# Reshaping a nanobody against a MarR-type protein

The target is an HTH marR-type domain-containing protein: MTEDELFARRPLGMRMAMVVRQWRAIIDSAITDTGLTQSSWTVLMQLHQLGDNVSVSELAEVQGIELPPLMRTLSLLEKQGYLVRSTSPYDKRIRLLTLTAEGRAILEKLSCVIETYQERVTQTIPEADLATFSATLNQIACRLRNIREEDNKI

The starting nanobody, numbered sequentially like the target: DVQLVESGGGLVQPGGSLRLSCAYSGSVPSIYAMDWYRQAPGKERELVAGIALKLKYYADSTNYADSVKGRFTISRDSAKNTVYLQMNSLKPEDTAVYYCNAQRGLFEYGLNYWGQGTQVTVSS

Folding the sequences together gives this model.
């Protein structure tokens, strides 16, 4: 039995999780030469979203993660020159974070890699099939959101 | 990086029209949606109109806030890298700063880019 035949037998939820993991693994392999991990570019994306002079506490709260792993990631990104830490002029205990020009540039490079792989993943699939898949994904997402809202009423 | 420049705001009488423009530049290929938001004094920023940009596997689509349906039209000119908001039958309650927003996809995350805004004032 081929790998494709074994994959097709699996339940829908399992196949969706496997596809996402495989796609992430390809992206991680393609960016290995940057030295960045998913935790690193997640921090870069969050800093881009939040803007300049974000406190470490704000970033930890938004990401919903504990300080020790975040501090390790921030130290690596600072050493690589992708962000700077500064001291708040109002409270020297508060550290503020700002993306550097190099941090913005590496985020652009990551964006290009991701776009390239989306094209490569879909290039042999008929547009009609992708449109149907997209519509079905929207329906699944809508149903999941509704279930979450129903369960939160209890 | 993506840069957004809004223009076309101004003062107009009730019932009048304006066309807002948002020129975008920089890393354009990964932009999957562009939206117009507005913020009136003392209110939260609200979505006015959005356009999902044409991707290989689905067509562009538009959406509108209920308060502007039938009066506002979002469109794009991909040759000029510009999104437009045609605003007709303007009302005093449309008075706000209008912001352009662009969204880029980075696998499971999106990046948001904002313009500086353009003032629209509807008053007699």
């Amino acid at each position: 039995m081929t790998e494709d035949e074994l994959f097709a037998r699996r339940p829908l939820g399992m196949r969706m999780a496997m596809v996402v993991r495989q796609w992430r693994a390809i992206i991680d392999s393609a960016i290995t030469d940057t030295g960045l991990t998913q935790s690193s570019w997640t921090v870069l994306m969050q800093l881009h979203q939040l803007g300049d002079n974000v406190s470490v506490s704000e970033l930890a709260e938004v990401q919903g993660i504990e300080l020790p792993p975040l501090m390790r990631t921030l130290s690596l990104l600072e050493k690589q020159g992708y962000l700077v830490r500064s001291t708040s002029p109002y409270d020297k205990r508060i550290r503020l974070l700002t993306l550097t020009a190099e941090g913005r540039a590496i985020l652009e490079k990551l964006s290009c890699v991701i776009e390239t792989y989306q094209e490569r993943v879909t290039q042999t699939i008929p547009e009609a099939d992708l449109a149907t898949f997209s519509a079905t994904l929207n329906q699944i997402a809508c149903r999941l959101r509704n279930i979450r809202e129903e369960d939160n009423k209890i | 990086d993506v840069q957004l420049v809004e223009s076309g705001g101004g003062l107009v009488q009730p019932g009048g029209s304006l066309r807002l423009s948002c020129a975008y530049s920089g890393s354009v290929p990964s932009i999957y949606a562009m939206d117009w938001y507005r913020q009136a004094p003392g209110k939260e920023r609200e979505l006015v109109a959005g356009i999902a940009l044409k991707l290989k596997y689905y067509a562009d689509s538009t959406n509108y806030a209920d308060s502007v349906k039938g009066r506002f039209t979002i469109s794009r000119d991909s040759a000029k890298n510009t999104v437009y908001l045609q605003m007709n039958s303007l009302k005093p309650e449309d008075t706000a700063v209008y912001y352009c927003n662009a969204q880029r996809g980075l696998f499971e995350y999106g990046l948001n880019y904002w313009g500086q805004g353009t003032q629209v004032t509807v008053s007699s």

All structures here are computed, and changes in binding reflect how a structure prediction model rates each interface, not measurements.

## CDR2 and the hydrophobic side chains of CDR3

The first variant is Lys56Ser/Tyr57Ile/Leu111Arg. In the starting nanobody, Lys56 forms a salt bridge with target Glu119, Tyr57 rests against target Leu130, and Leu111 lies on target Met45 and His48. The combination is predicted to impair binding. The model cannot place it reliably, perhaps because it both removes a charge pair and puts a charge on a greasy patch.

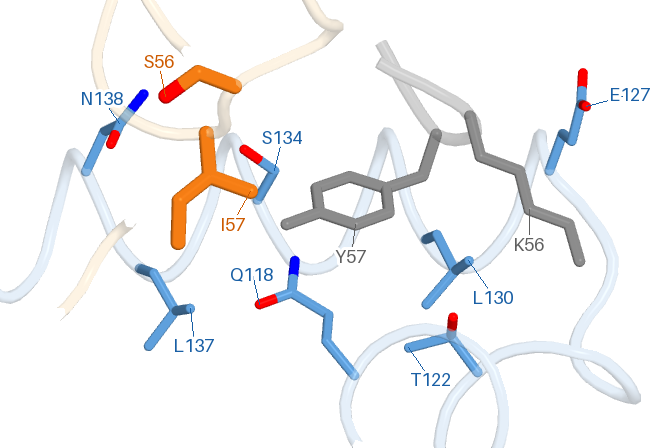
Tyr57Ile and Lys56Ser overlaid on the starting pose near target Thr122, Glu127 and Leu130, with old side chains gray, new ones orange and target residues blue. Only one of the repeated predictions is pictured each time, with dashes for its possible hydrogen bonds; some don't hold up in repeat predictions, and the text doesn't count them.

Leu106Gly removes a side chain that nestles among target Trp41, Met45, Ser111 and Ile114. It is predicted to be tolerated, with essentially no change, and the starting design stays. Glycine only grazes target Met45 and Ile114, while binder Asn112 gains a backbone hydrogen bond to target His48. The leucine appears dispensable despite its contacts.

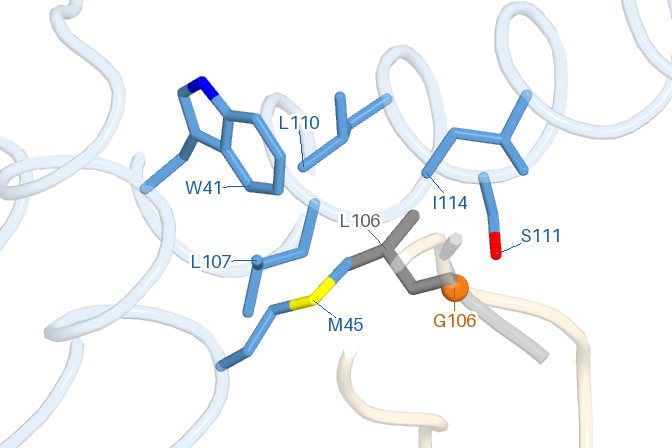
Leu106Gly beside target Trp41, Met45, Ser111 and Ile114.

Lys56Gln/Tyr57Phe/Arg104Leu/Phe107Tyr revisits the CDR2 pair and changes two CDR3 residues. Arg104 pairs with target Glu108 and hydrogen-bonds to target Ser111, while Phe107 sits against target Val20, Trp23, Arg24 and Ile27. This variant is less likely to bind, by the model, and its position is uncertain. Losing positive charges that face target glutamates is a plausible cause.

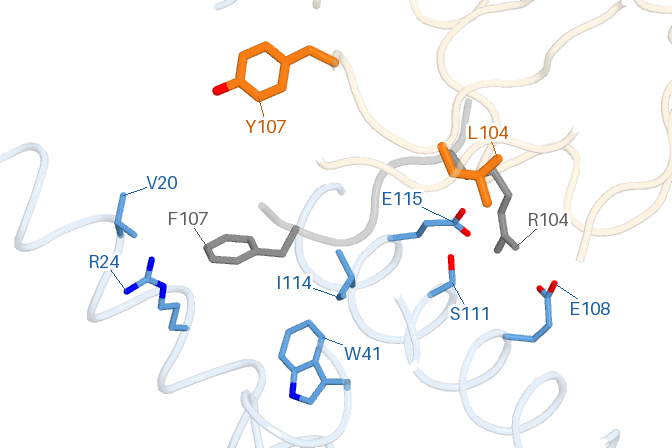
Phe107Tyr and Arg104Leu overlaid on the starting pose, with target Val20, Arg24, Glu108 and Ser111.

## CDR3 along target Met45, His48 and Gln49

Next comes Tyr57Asn/Gly105His/Tyr109Phe/Tyr113Asp. The three tyrosines touch target Leu130, Thr42 and Met45, and His48, respectively, and Gly105 brushes target Ser111. The set is predicted to be damaging. No dependable binding arrangement emerges. Replacing two rings with small polar groups may cost packing, though no single substitution can be blamed.

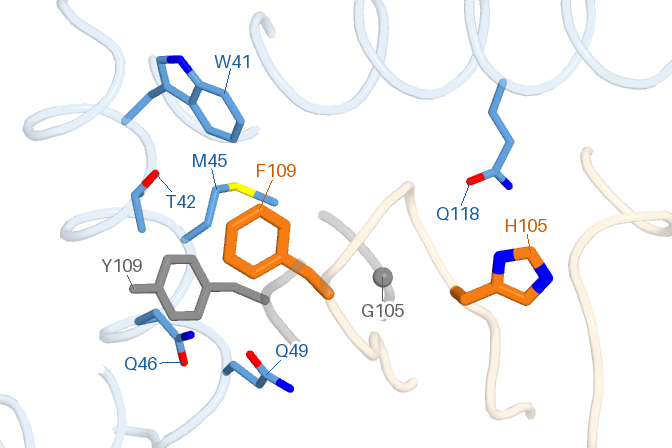
Tyr109Phe and Gly105His with target Trp41, Thr42, Met45 and Gln118.

Tyr109Ser tests the ring on target Thr42 and Met45 by itself. It is predicted to destabilize the complex, and the model no longer settles on a placement. Serine is probably too short and polar to cover the methionine.

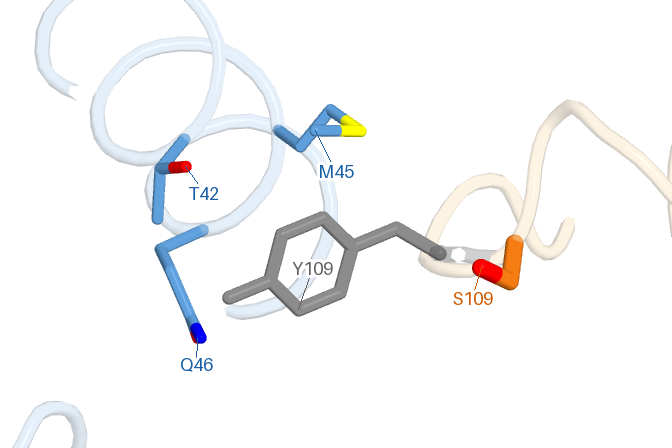
Tyr109Ser overlaid on the starting pose near target Thr42, Met45 and Gln46.

Gly110Ser alters the neighboring residue, whose backbone hydrogen-bonds to target Gln49. Predicted to improve binding, it becomes the current lead. That bond survives, and new ones link the backbones of binder Gly105 and Asn112 to target Ser111 and His48, and binder Tyr113 to target Glu108. Binder Ser30 loses its packing against target Glu115. Serine adds no evident contact itself, so it may work by restricting the loop's flexibility.

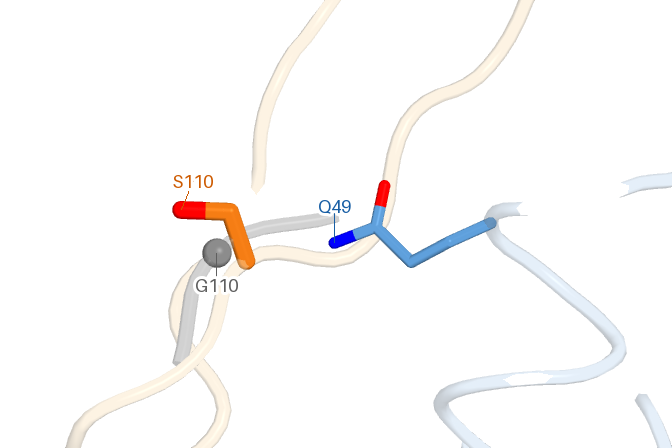
Gly110Ser next to target Gln49.

Leu106Ser/Phe107Ser/Tyr109Gln/Leu111Phe changes much of the loop's hydrophobic face. In the current lead, Leu106 and Tyr109 share target Trp41 and Met45, Phe107 occupies the patch around target Trp23, and Leu111 meets target His48 and Leu107. The variant is predicted to be very harmful, with no trustworthy placement. Since Leu106 could be removed earlier, the lost rings are the stronger suspects.

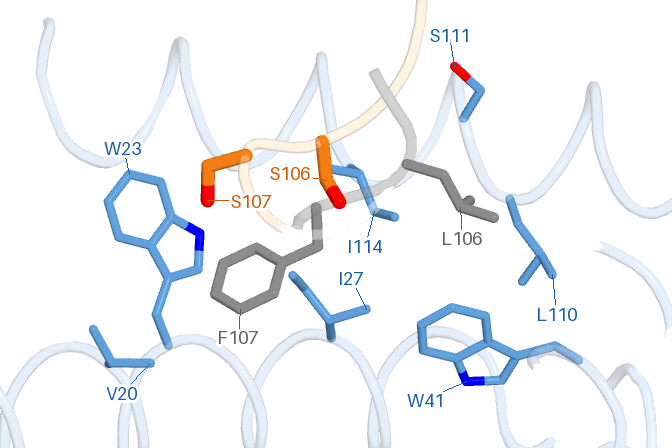
Phe107Ser and Leu106Ser overlaid on the lead's pose, with target Val20, Trp23, Ile27 and Trp41.

## The acidic patch at target Glu108 and Glu115

In Ser30Lys/Arg104His/Tyr109Met, the outgoing serine hydrogen-bonds through its backbone to target Glu115, the arginine bridges target Glu108 and Glu115, and the tyrosine covers target Trp41 and Met45. By the model, the result is less likely to bind, and where it would sit is unclear. Histidine, shorter and mostly neutral, is probably a poor stand-in for arginine, although the other substitutions may contribute.

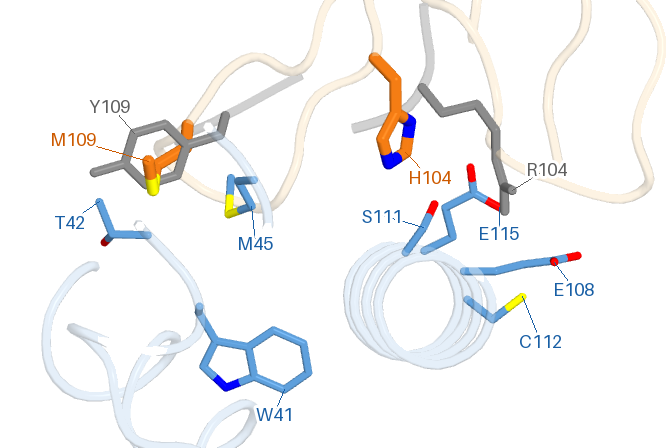
Arg104His and Tyr109Met with target Trp41, Met45, Glu108 and Glu115.

Lys54Phe/Arg104Asp/Ser110Gly replaces a lysine that skims target Glu115, the same bridging arginine, and the serine bonded to target Gln49. It is predicted to impair binding severely, and the model finds no convincing fit. Aspartate would face acidic neighbors that are likely to repel it, and the earlier serine substitution is undone too.

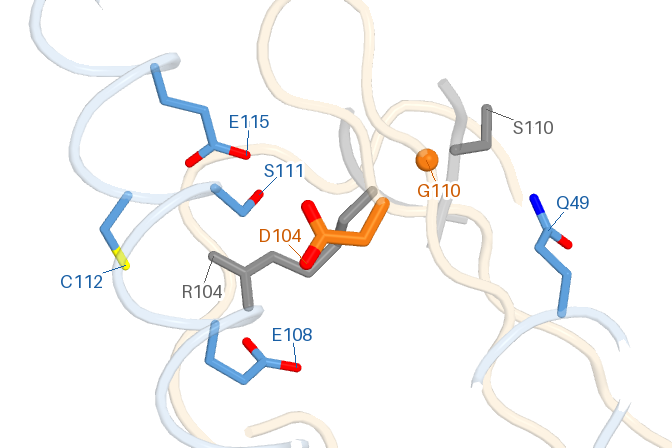
Arg104Asp and Ser110Gly overlaid on the lead's pose near target Gln49, Glu108 and Glu115.

## The aromatic sites at target Trp23 and Trp41

Phe107Tyr, now alone, adds a hydroxyl to the ring that touches target Val20, Trp23, Arg24, Ile27 and Ile114. It is predicted to be advantageous and is carried forward. The tyrosine keeps much of that packing and hydrogen-bonds to the backbone of target Val20, while the backbones of binder residues 105 and 107 engage target Gln118. Binder Leu106 moves off target Trp41 and Met45 toward Glu115. The gain may come from the hydroxyl or from this resettling of the loop.

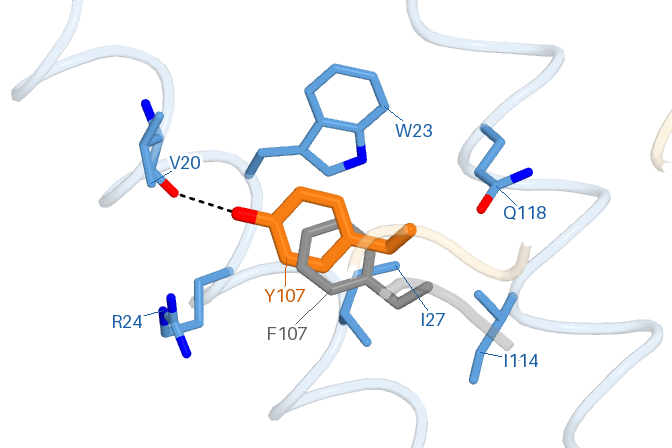
Phe107Tyr among target Val20, Trp23, Arg24, Ile27 and Gln118.

Tyr107Phe/Tyr109Phe/Asn112Ile takes that hydroxyl away again, along with the one on the ring over target Trp41 and Met45. It also replaces an asparagine whose backbone bonds to target His48 and Gln49. The trio is predicted to stabilize the complex and becomes the current lead. Both rings keep their packing and Ile112 keeps the backbone bonds, but the bond to target Val20 disappears, as does the one from binder Ser110 to target Gln49. These contacts do not explain the gain, though they suggest neither hydroxyl is essential.

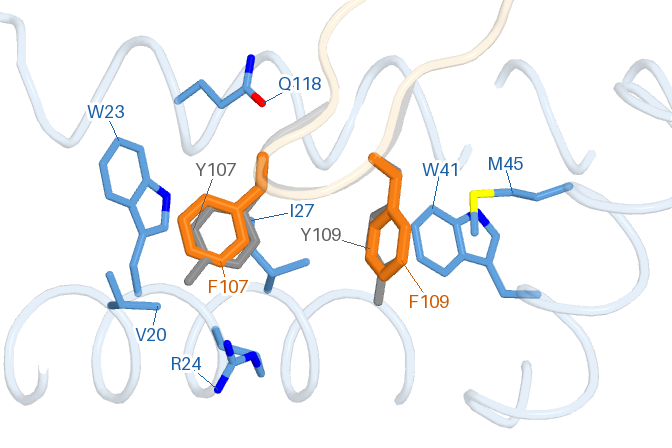
Tyr107Phe and Tyr109Phe with target Trp23, Arg24, Trp41 and Met45.

Ser30Ala/Arg104Glu/Leu106Ile/Phe109Leu follows. Ser30 hydrogen-bonds to target Glu115, Arg104 pairs with both acidic-patch glutamates, Leu106 lies along target Ser111, Ile114 and Glu115, and Phe109 covers target Trp41 and Met45. The variant is predicted to be highly damaging. The nanobody shifts, leaving its Glu104 against target Met45 and its Ala30 only brushing target Ser111. Ile106 and Leu109 both reach target Trp41 and Met45, but the salt bridges from position 104 are gone. Charge reversal plausibly drives the displacement.

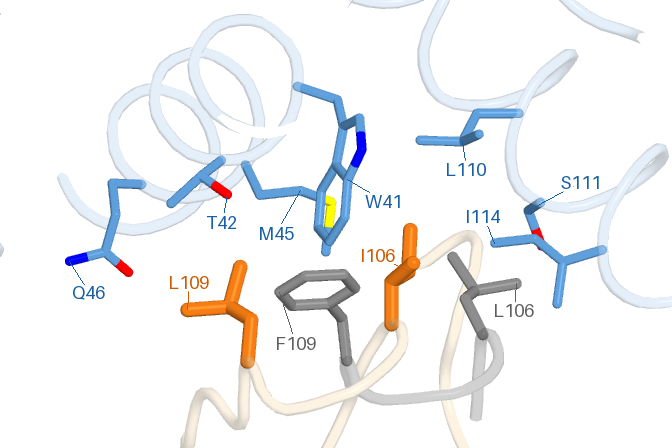
Leu106Ile and Phe109Leu near target Trp41, Thr42, Met45 and Ile114.

## CDR1 and the CDR3 loop

Tyr32Leu/Ala33Leu/Met34Val/Leu106Gly changes three CDR1 residues that have no lasting target contact, plus the leucine along target Ser111, Ile114 and Glu115. It is predicted to be helpful, and all four substitutions are kept. The new CDR1 residues still stay off the target, and Gly106 only grazes target Ile114 and Gln118. In CDR2, Lys56 gains packing against target Leu130, and Tyr57 leaves target Glu127 to contact Gln118 and hydrogen-bond to Glu119. The effect may be indirect, through loop positioning, and cannot be assigned to one substitution.

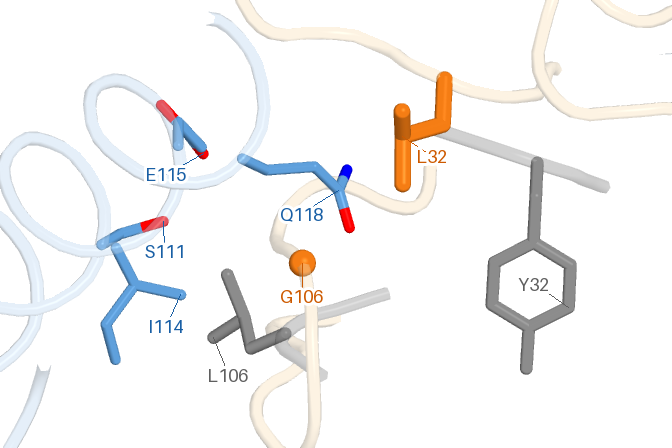
Leu106Gly and Tyr32Leu, with target Ser111, Ile114, Glu115 and Gln118.

Gly106Tyr/Phe109Trp/Leu111Ile changes that glycine and two nearby residues. Phe109 now sits among target Trp41, Met45, Leu107, Leu110, Ser111 and Ile114, and binder Leu111 touches target His48 and Leu107. The variant is far less likely to bind, by the model, so the current lead stands. Tyr106 takes up space at target Met45, Ser111 and Ile114, Trp109 moves toward target Thr42 and Gln46, and Ile111 loses target Leu107. The two large rings may compete for a pocket that phenylalanine filled alone.

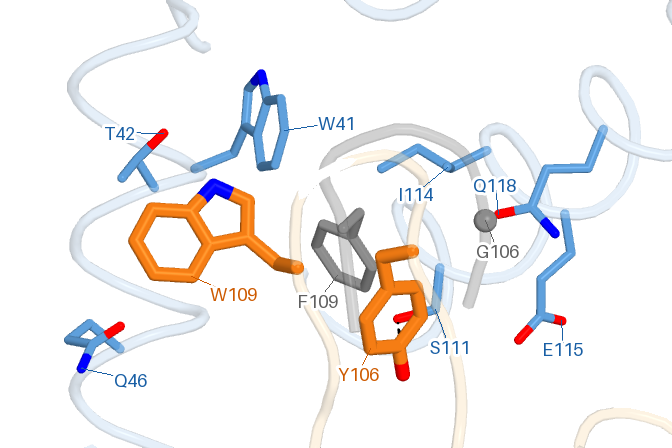
Phe109Trp and Gly106Tyr with target Trp41, Thr42, Gln46, Ser111 and Ile114.

Arg104Val/Phe107Tyr/Ser110Leu/Tyr113Asn spans CDR3. Arg104 holds the acidic patch, Phe107 lies against target Val20, Trp23 and Arg24, Ser110 again bonds through its backbone to target Gln49, and Tyr113 leans on target His48. This set is predicted to destabilize the complex greatly, and the model cannot position it with confidence. Tyr107 helped on its own earlier, so suspicion falls on the other three, especially the lost arginine.

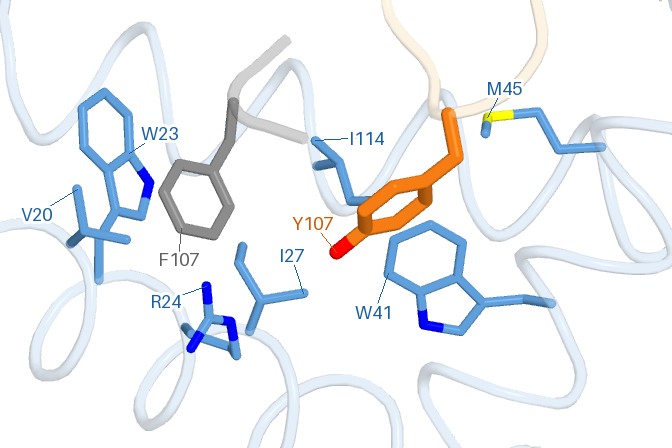
Phe107Tyr overlaid on the lead's pose among target Val20, Trp23, Arg24 and Ile27.

## The whole interface

The best design carries Tyr32Leu/Ala33Leu/Met34Val/Leu106Gly/Tyr109Phe/Gly110Ser/Asn112Ile. It has a confidently modelled interface and is predicted to bind far better than the start.

Its sequence is: DVQLVESGGGLVQPGGSLRLSCAYSGSVPSILLVDWYRQAPGKERELVAGIALKLKYYADSTNYADSVKGRFTISRDSAKNTVYLQMNSLKPEDTAVYYCNAQRGGFEFSLIYWGQGTQVTVSS

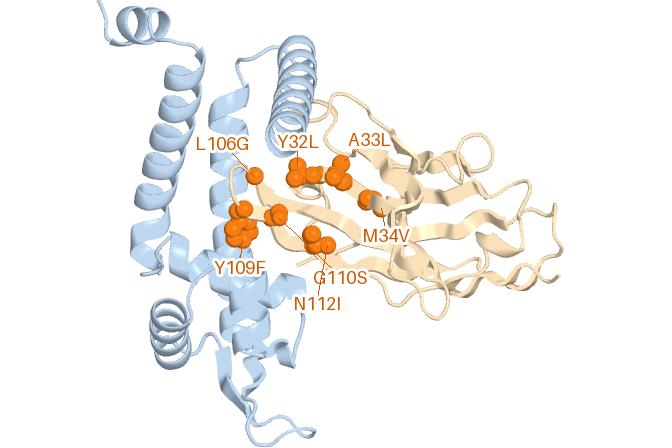
The final complex, with the target pale blue, the nanobody pale orange and side chains that differ from the start as orange spheres.

The predictions favor two aromatic anchors on the binder: phenylalanine or tyrosine at 107, against target Val20, Trp23 and Arg24, and phenylalanine at 109, in the hydrophobic pocket around target Trp41 and Met45. Glycine at binder position 106 appears to leave room for the latter. Serine is preferred to glycine at 110, where the loop's backbone runs along target Gln49 and His48, with binder Leu111 and Tyr113 resting on the histidine.

They also favor complementary charge. Binder Arg104 meets target Glu108 and Glu115, binder Lys56 meets target Glu119 with Tyr57 alongside, and binder Glu108, never varied, meets target Arg24. Every variant that replaces Arg104, Lys56 or Tyr57 fares worse, though none changes one of them alone. The modelled results argue against an acid at 104, small polar residues in place of the anchor rings, and bulky rings at both 106 and 109 with tryptophan in the pocket position.